Researcher: The target is a ketosteroid isomerase-like protein from Lewinellaceae: MIRPFVFLFTSLVTMPGVAQQFTGDQADIEAIRRAATAFSEAYVNADYERMANAYTENGHILPGGSPIVTGREAIVKRWRLPEGVKILEHATESVELKVLDDYAYDLGYYRGRTRRPDGSEAEWGGKYVIVWRKLDGEWLMHVDMWNSGE

The starting minibinder is: EKKFLEKFYGDPVKFALAGEVVDYLKENKEDFKEVLKKLPDGSEEEGEEVYEYLKDDEEFIEIFEERGFDPKDFIIDLIKENYPEVVEYVLE

Co-folded model of the target and the binder:
Amino acid sequence: MIRPFVFLFTSLVTMPGVAQQFTGDQADIEAIRRAATAFSEAYVNADYERMANAYTENGHILPGGSPIVTGREAIVKRWRLPEGVKILEHATESVELKVLDDYAYDLGYYRGRTRRPDGSEAEWGGKYVIVWRKLDGEWLMHVDMWNSGE
Amino acid sequence: EKKFLEKFYGDPVKFALAGEVVDYLKENKEDFKEVLKKLPDGSEEEGEEVYEYLKDDEEFIEIFEERGFDPKDFIIDLIKENYPEVVEYVLE
């Protein structure tokens, strides 16, 4: 006579550590991460229309050493690269992303790499806080603040 | 090389604009020698003198204004924060 015996065991070992903390509806979390990736791709391709449309109509960016920049037109002007400059790489990595209905806050690190007209390259990066909003089924950046370094 | 600009920003536009300033100074270094005396400490005064030279180059100044920067404040901050490195780069 054979009976499967379901079981058991187990000690569960949980290692405390904070790599990433994602909280909220999983589909919303995935949509926000796709939107962040799409923004990075747009910047690498110098696709300023897609970059502008990644923000809410009255979105804000908070660059260091500058006043708050508001609205898609002004934000695109702020992101426009000088002639001959190219972004070779741009990426973000969320450390904490929490979805609260149609809002989310997202904080983490960004990195990028630039090539100048003389062929020299530089890496840059830092940390960010983004407030996302879900409008008409899309997650858009409403507030985007960053500073360099750790 | 312009490695010292890395500490200036974690933002590709500021980084690129800082490069434009220091390249402008280097391409015109005969005009900037007196301003960029080889002093170990930069000041707001050196930054202001650099801006005074550049302010009449409207095409150059516009690259800052198009992107929402105050060119005077940008140039002053760049020079103050990076004076020894700027002098070394421009006058090499």

Where does it sit?

Modeller: Mainly, its second helix lies against the target's Y43, W79, P82, I87 and W124, while the binder's D11 forms a salt bridge with target R78. All structures and outcomes here are computed, with no experimental check.

Researcher: Would an F15V variant be predicted to lose grip?

Modeller: No, its predicted grip tightens. F15, in helix 2, rested against the target's R116 and A122, whereas valine only grazes them and W124. The binder's E6 gains contact with target A122 and E123, so the smaller side chain may let the neighbouring helix settle closer. This becomes the parent.

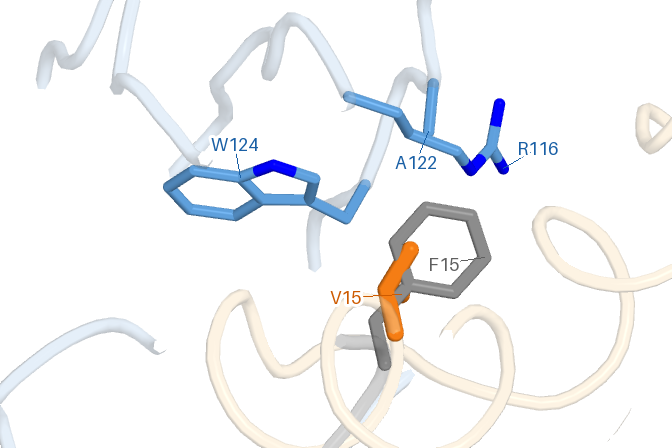
F15V beside target R116, A122 and W124, with the old side chain gray, the new one orange and target residues blue. Each close-up shows one of several predicted models, with close polar atoms joined by dashes; the text goes by what most predictions agree on, which may be fewer bonds.

Researcher: Does K2M+F69Y leave the predicted affinity intact?

Modeller: It actually increases, and both substitutions are kept. Near the binder's N-terminus, methionine gives up a salt bridge with target D118 but removes a positive charge beside target R116. In a binder loop, Y69 keeps phenylalanine's contact with target R78, reaches G65 and S66, and hydrogen-bonds to R78 and the G64 backbone. Either substitution could contribute.

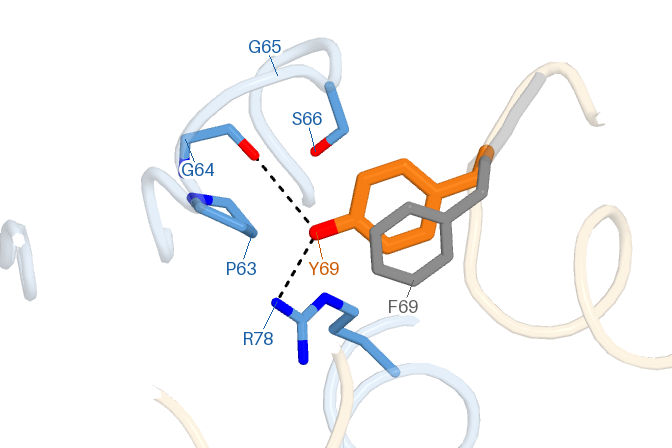
F69Y with target P63, G64, G65, S66 and R78.

Researcher: Can G10Q+I63L be regarded as beneficial for modelled engagement?

Modeller: Yes, it is beneficial, and both carry forward. Position 10, in helix 1, keeps its backbone hydrogen bond to target Y110, while position 63, in helix 4, has no lasting target contact either way. The binder's D11 gains target W79 and V15 settles against W124, though E6 loses its contacts. The substituted residues' own contacts don't explain the gain.

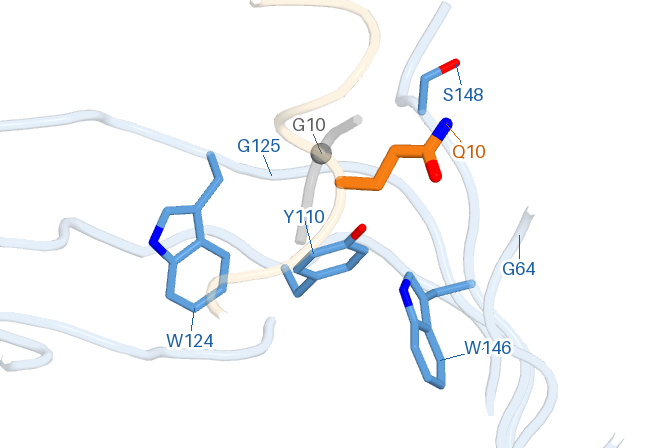
G10Q with target G64, Y110, W124, G125, W146 and S148.

Researcher: Is P12L+V15W expected to out-bind the parent?

Modeller: No, it falls far short, with no reliable placement on the target. In the parent, P12 nestles among the target's Y43, L81, I87 and W124, and V15 also meets W124. Both replacements are larger, so crowding is plausible, but neither can be blamed alone.

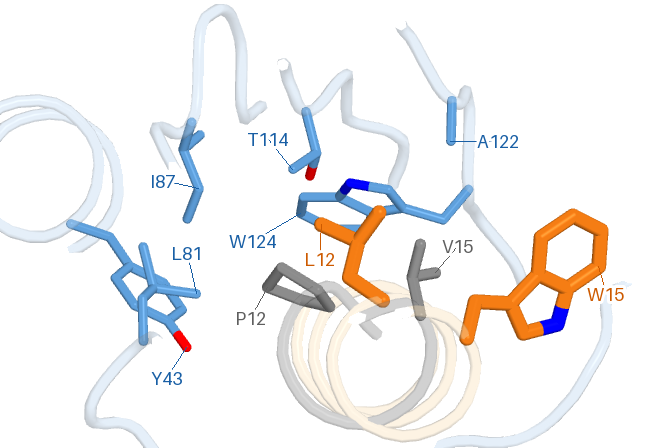
P12L+V15W laid onto the parent's pose, with target Y43, L81, I87, T114, A122 and W124.

Researcher: Would P12A lose grip in the model?

Modeller: Yes, its predicted grip loosens greatly. The binder shifts, and alanine holds none of proline's hydrophobic contacts. Proline probably both fills that pocket and steadies the start of helix 2.

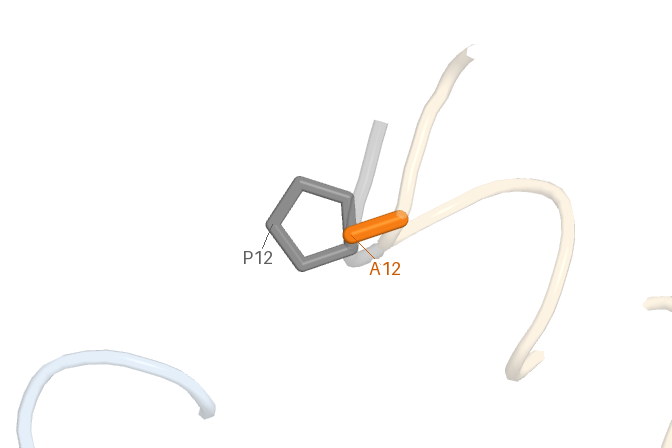
P12A, with the old binder laid onto the new pose and no target residue near enough to draw.

Researcher: Does Y9K+Q10F leave the computed affinity intact?

Modeller: No, it drops sharply. In helix 1, Y9 lay against the target's A122 and W124. Lysine retains W124 and adds a backbone hydrogen bond with G125, while F10 keeps the Y110 bond and reaches target N147 and S148. But the binder shifts, separating D11 from target W79, P12 from I87 and V15 from W124. The new contacts apparently cannot repay those losses.

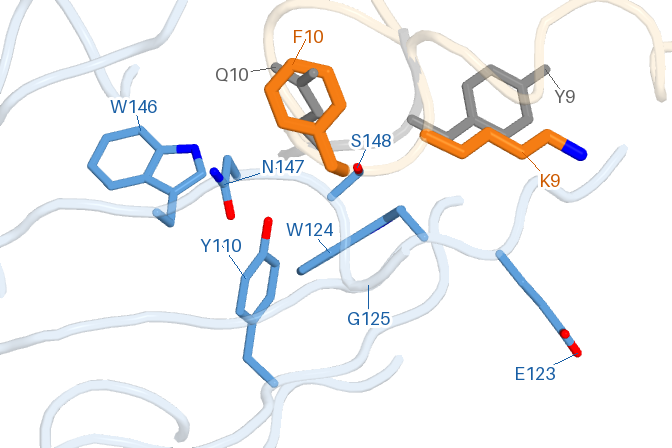
Y9K+Q10F with target Y110, E123, W124, G125, W146, N147 and S148.

Researcher: Is Q10I+Y69F beneficial for predicted engagement?

Modeller: No, it is strongly detrimental. I10 preserves the backbone bond to target Y110 and touches S148. F69 still meets target R78, but loses the hydrogen bond to it and the contacts with G65 and S66. That suggests the tyrosine hydroxyl matters, although isoleucine may share the blame.

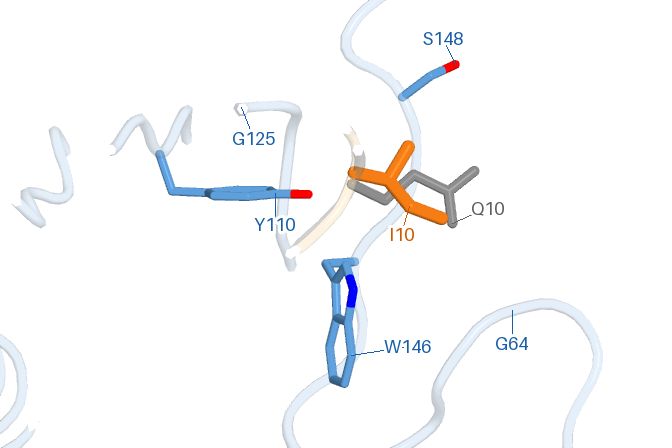
Q10I with target G64, Y110, G125, W146 and S148.

Researcher: Can P12K out-bind the parent in the model?

Modeller: No, it falls far short and finds no convincing position. A long, charged side chain is probably ill suited to the hydrophobic pocket that proline occupies.

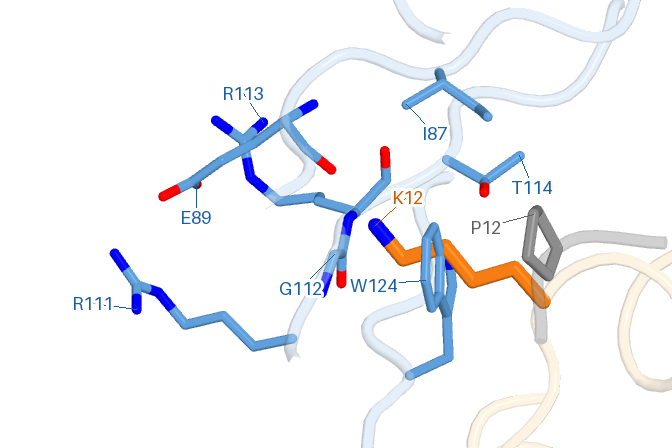
P12K laid onto the parent's pose, with target I87, E89, R111, G112, R113, T114 and W124.

Researcher: Would E1H+E20R be expected to lose grip?

Modeller: Yes, its predicted grip loosens greatly, leaving the placement uncertain. The binder's E1 had no persistent target contact, and E20, in helix 2, only brushed target P82, so contacts explain little. Making the binder more positive may be unfavourable near the target's arginines.

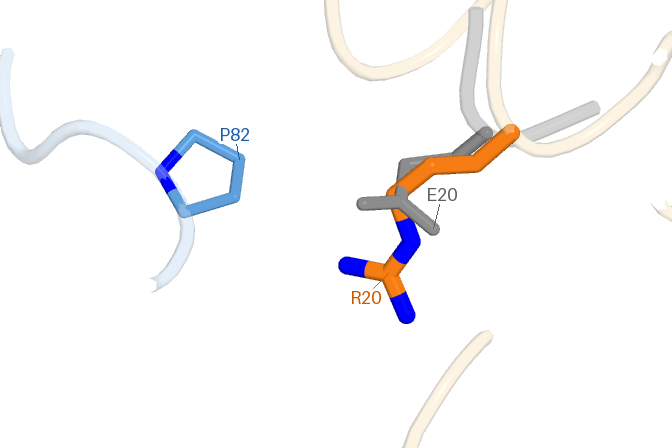
E20R laid onto the parent's pose, beside target P82.

Researcher: Does D11S+E20D leave the modelled affinity intact?

Modeller: No, it drops steeply, and the arrangement becomes unreliable. D11, in the loop before helix 2, pairs with target R78, lies against W79 and W146, and hydrogen-bonds to W146. Serine cannot supply that charge, while E20D merely shortens a peripheral acid. D11S is the likelier cause, though it isn't isolated.

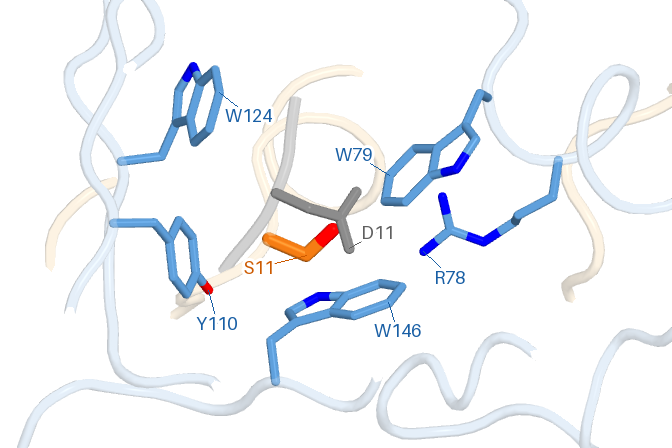
D11S laid onto the parent's pose, with target R78, W79, Y110, W124 and W146.

Researcher: Can the reversion M2K be regarded as beneficial for computed engagement?

Modeller: No, it is strongly detrimental. Methionine only skims target R116 in this parent, yet with lysine the binder shifts and position 2 makes no lasting contact. Repulsion from R116 could explain why so marginal a position matters.

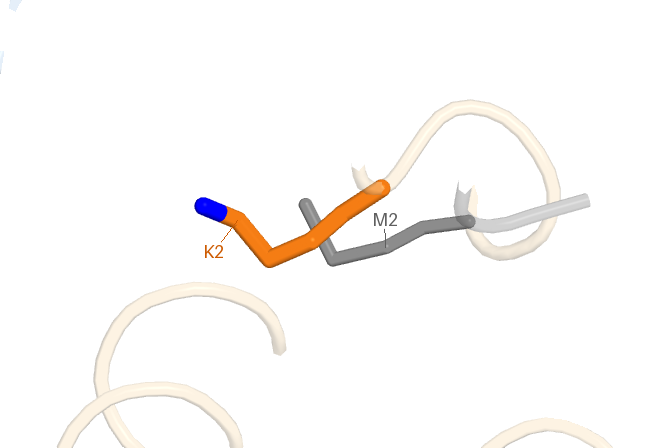
M2K, with the old binder laid onto the new pose and no target residue near enough to draw.

Researcher: Is M2K+Y9R predicted to out-bind the parent?

Modeller: No, it falls far short. The binder adopts a different pose in which neither new side chain holds the target, and Y9's contacts with target A122 and W124 are gone. M2K alone was already very damaging, so arginine's share is unclear.

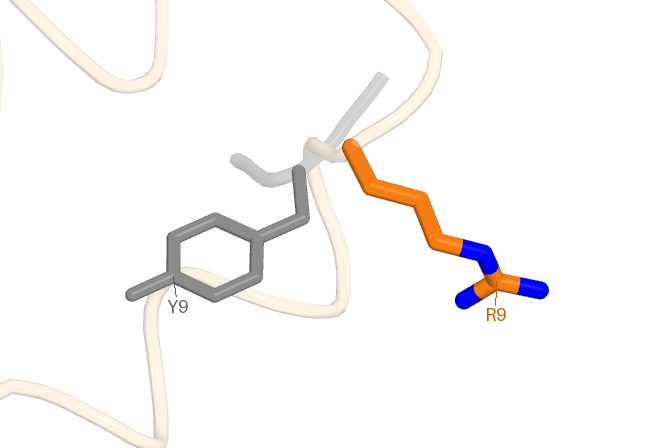
Y9R, with the old binder laid onto the new pose and no target residue near enough to draw.

Researcher: Would K14L lose grip in the prediction?

Modeller: No, its predicted grip tightens, making it the new parent. In helix 2, lysine grazed target G64, and leucine lightly touches both G64 and R78. The binder's Q10 now reaches target N147 and hydrogen-bonds to S148, V15 trades W124 for A122, and A16 loses V85. Removing a positive charge near R78 may be what helps.

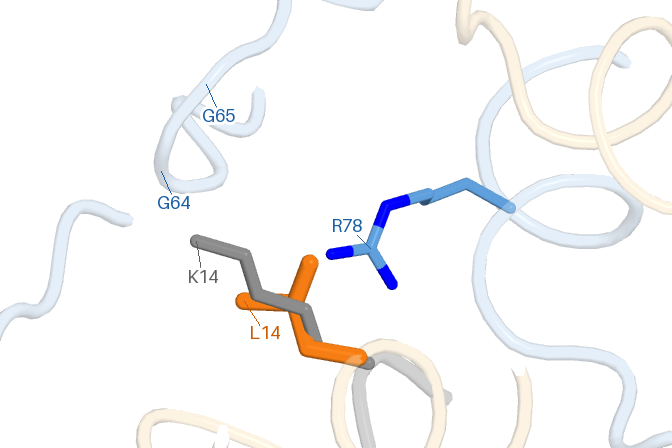
K14L with target G64, G65 and R78.

Researcher: Does E6A+P12A leave the expected affinity intact?

Modeller: No, it drops. In helix 1, A6 loses glutamate's contact with target S148. A12 still reaches the target's I87 and W124 but misses Y43 and L81, suggesting an underfilled pocket.

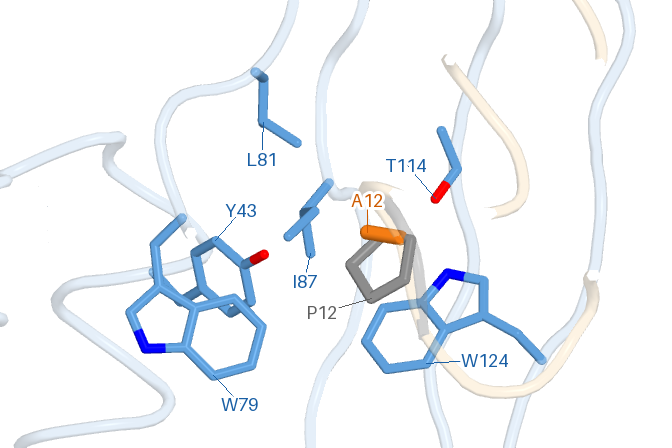
P12A with target Y43, W79, L81, I87, T114 and W124.

Researcher: Is G68R beneficial for modelled engagement?

Modeller: No, it is strongly detrimental, and no dependable pose emerges. G68, in the binder loop holding Y69, lies just within reach of target S66 and P67. Arginine might strain a turn suited to glycine, or bring unwelcome bulk and charge near target K77.

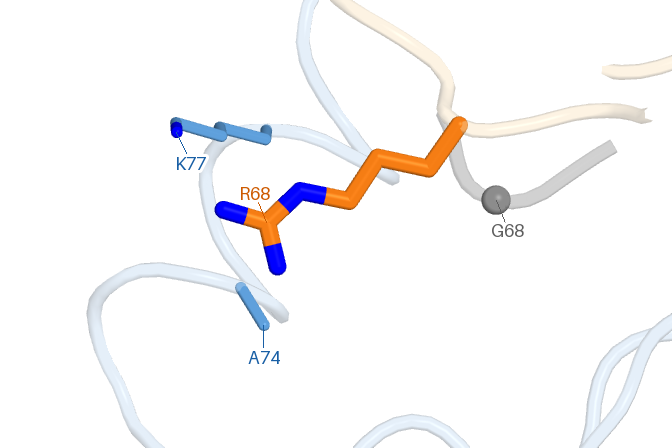
G68R laid onto the parent's pose, with target A74 and K77.

Researcher: Can P12A+Y83G be expected to out-bind the parent?

Modeller: No, it falls short. Binder loop position 83 has no regular target contact with either residue. A12 again keeps target I87 and W124 while losing Y43 and L81, and small gains at the binder's M2 and A16 evidently don't compensate.

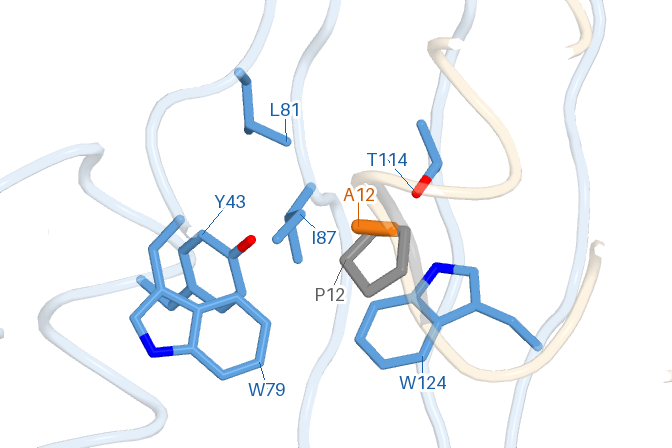
P12A with target Y43, W79, L81, I87, T114 and W124.

Researcher: Which design is best overall?

Modeller: The parent carrying K2M+G10Q+K14L+F15V+I63L+F69Y, which is predicted to bind far better than the start, through a confidently modelled interface: EMKFLEKFYQDPVLVALAGEVVDYLKENKEDFKEVLKKLPDGSEEEGEEVYEYLKDDEEFIELFEERGYDPKDFIIDLIKENYPEVVEYVLE

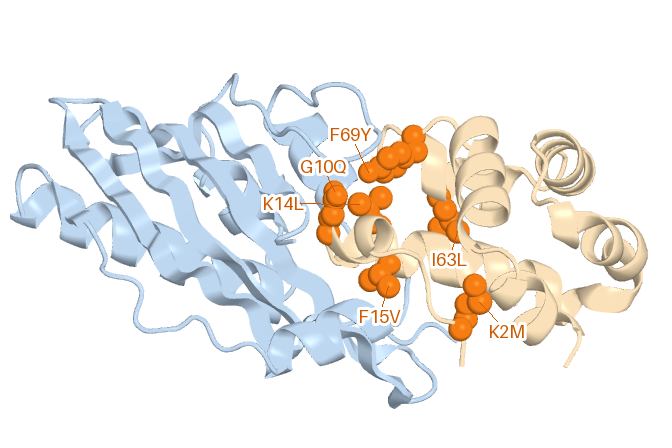
The whole final complex, with the target pale blue, the binder pale orange and side chains that differ from the start as orange spheres.

Researcher: What does this target want from a binder?

Modeller: The predictions favor proline at binder position 12, in the pocket of target Y43, L81, I87 and W124, with aspartate at 11 to engage R78 and W146. They favor tyrosine at 69, hydrogen-bonding to target R78 and the G64 backbone, and glycine before it. Y9 against target W124, and Q10 bonding to Y110 and S148, extend the interface, though these positions and 11 and 69 were only changed in pairs. The binder's V13 and R67 add contacts around target R78 but were never varied.

Position 15 does better with small, hydrophobic valine than with phenylalanine, and positions 2 and 14 do better with methionine and leucine than with lysine. The predictions argue against replacing P12, and against adding positive charge at 2, 14 or 68, near the target's R116, R78 and K77.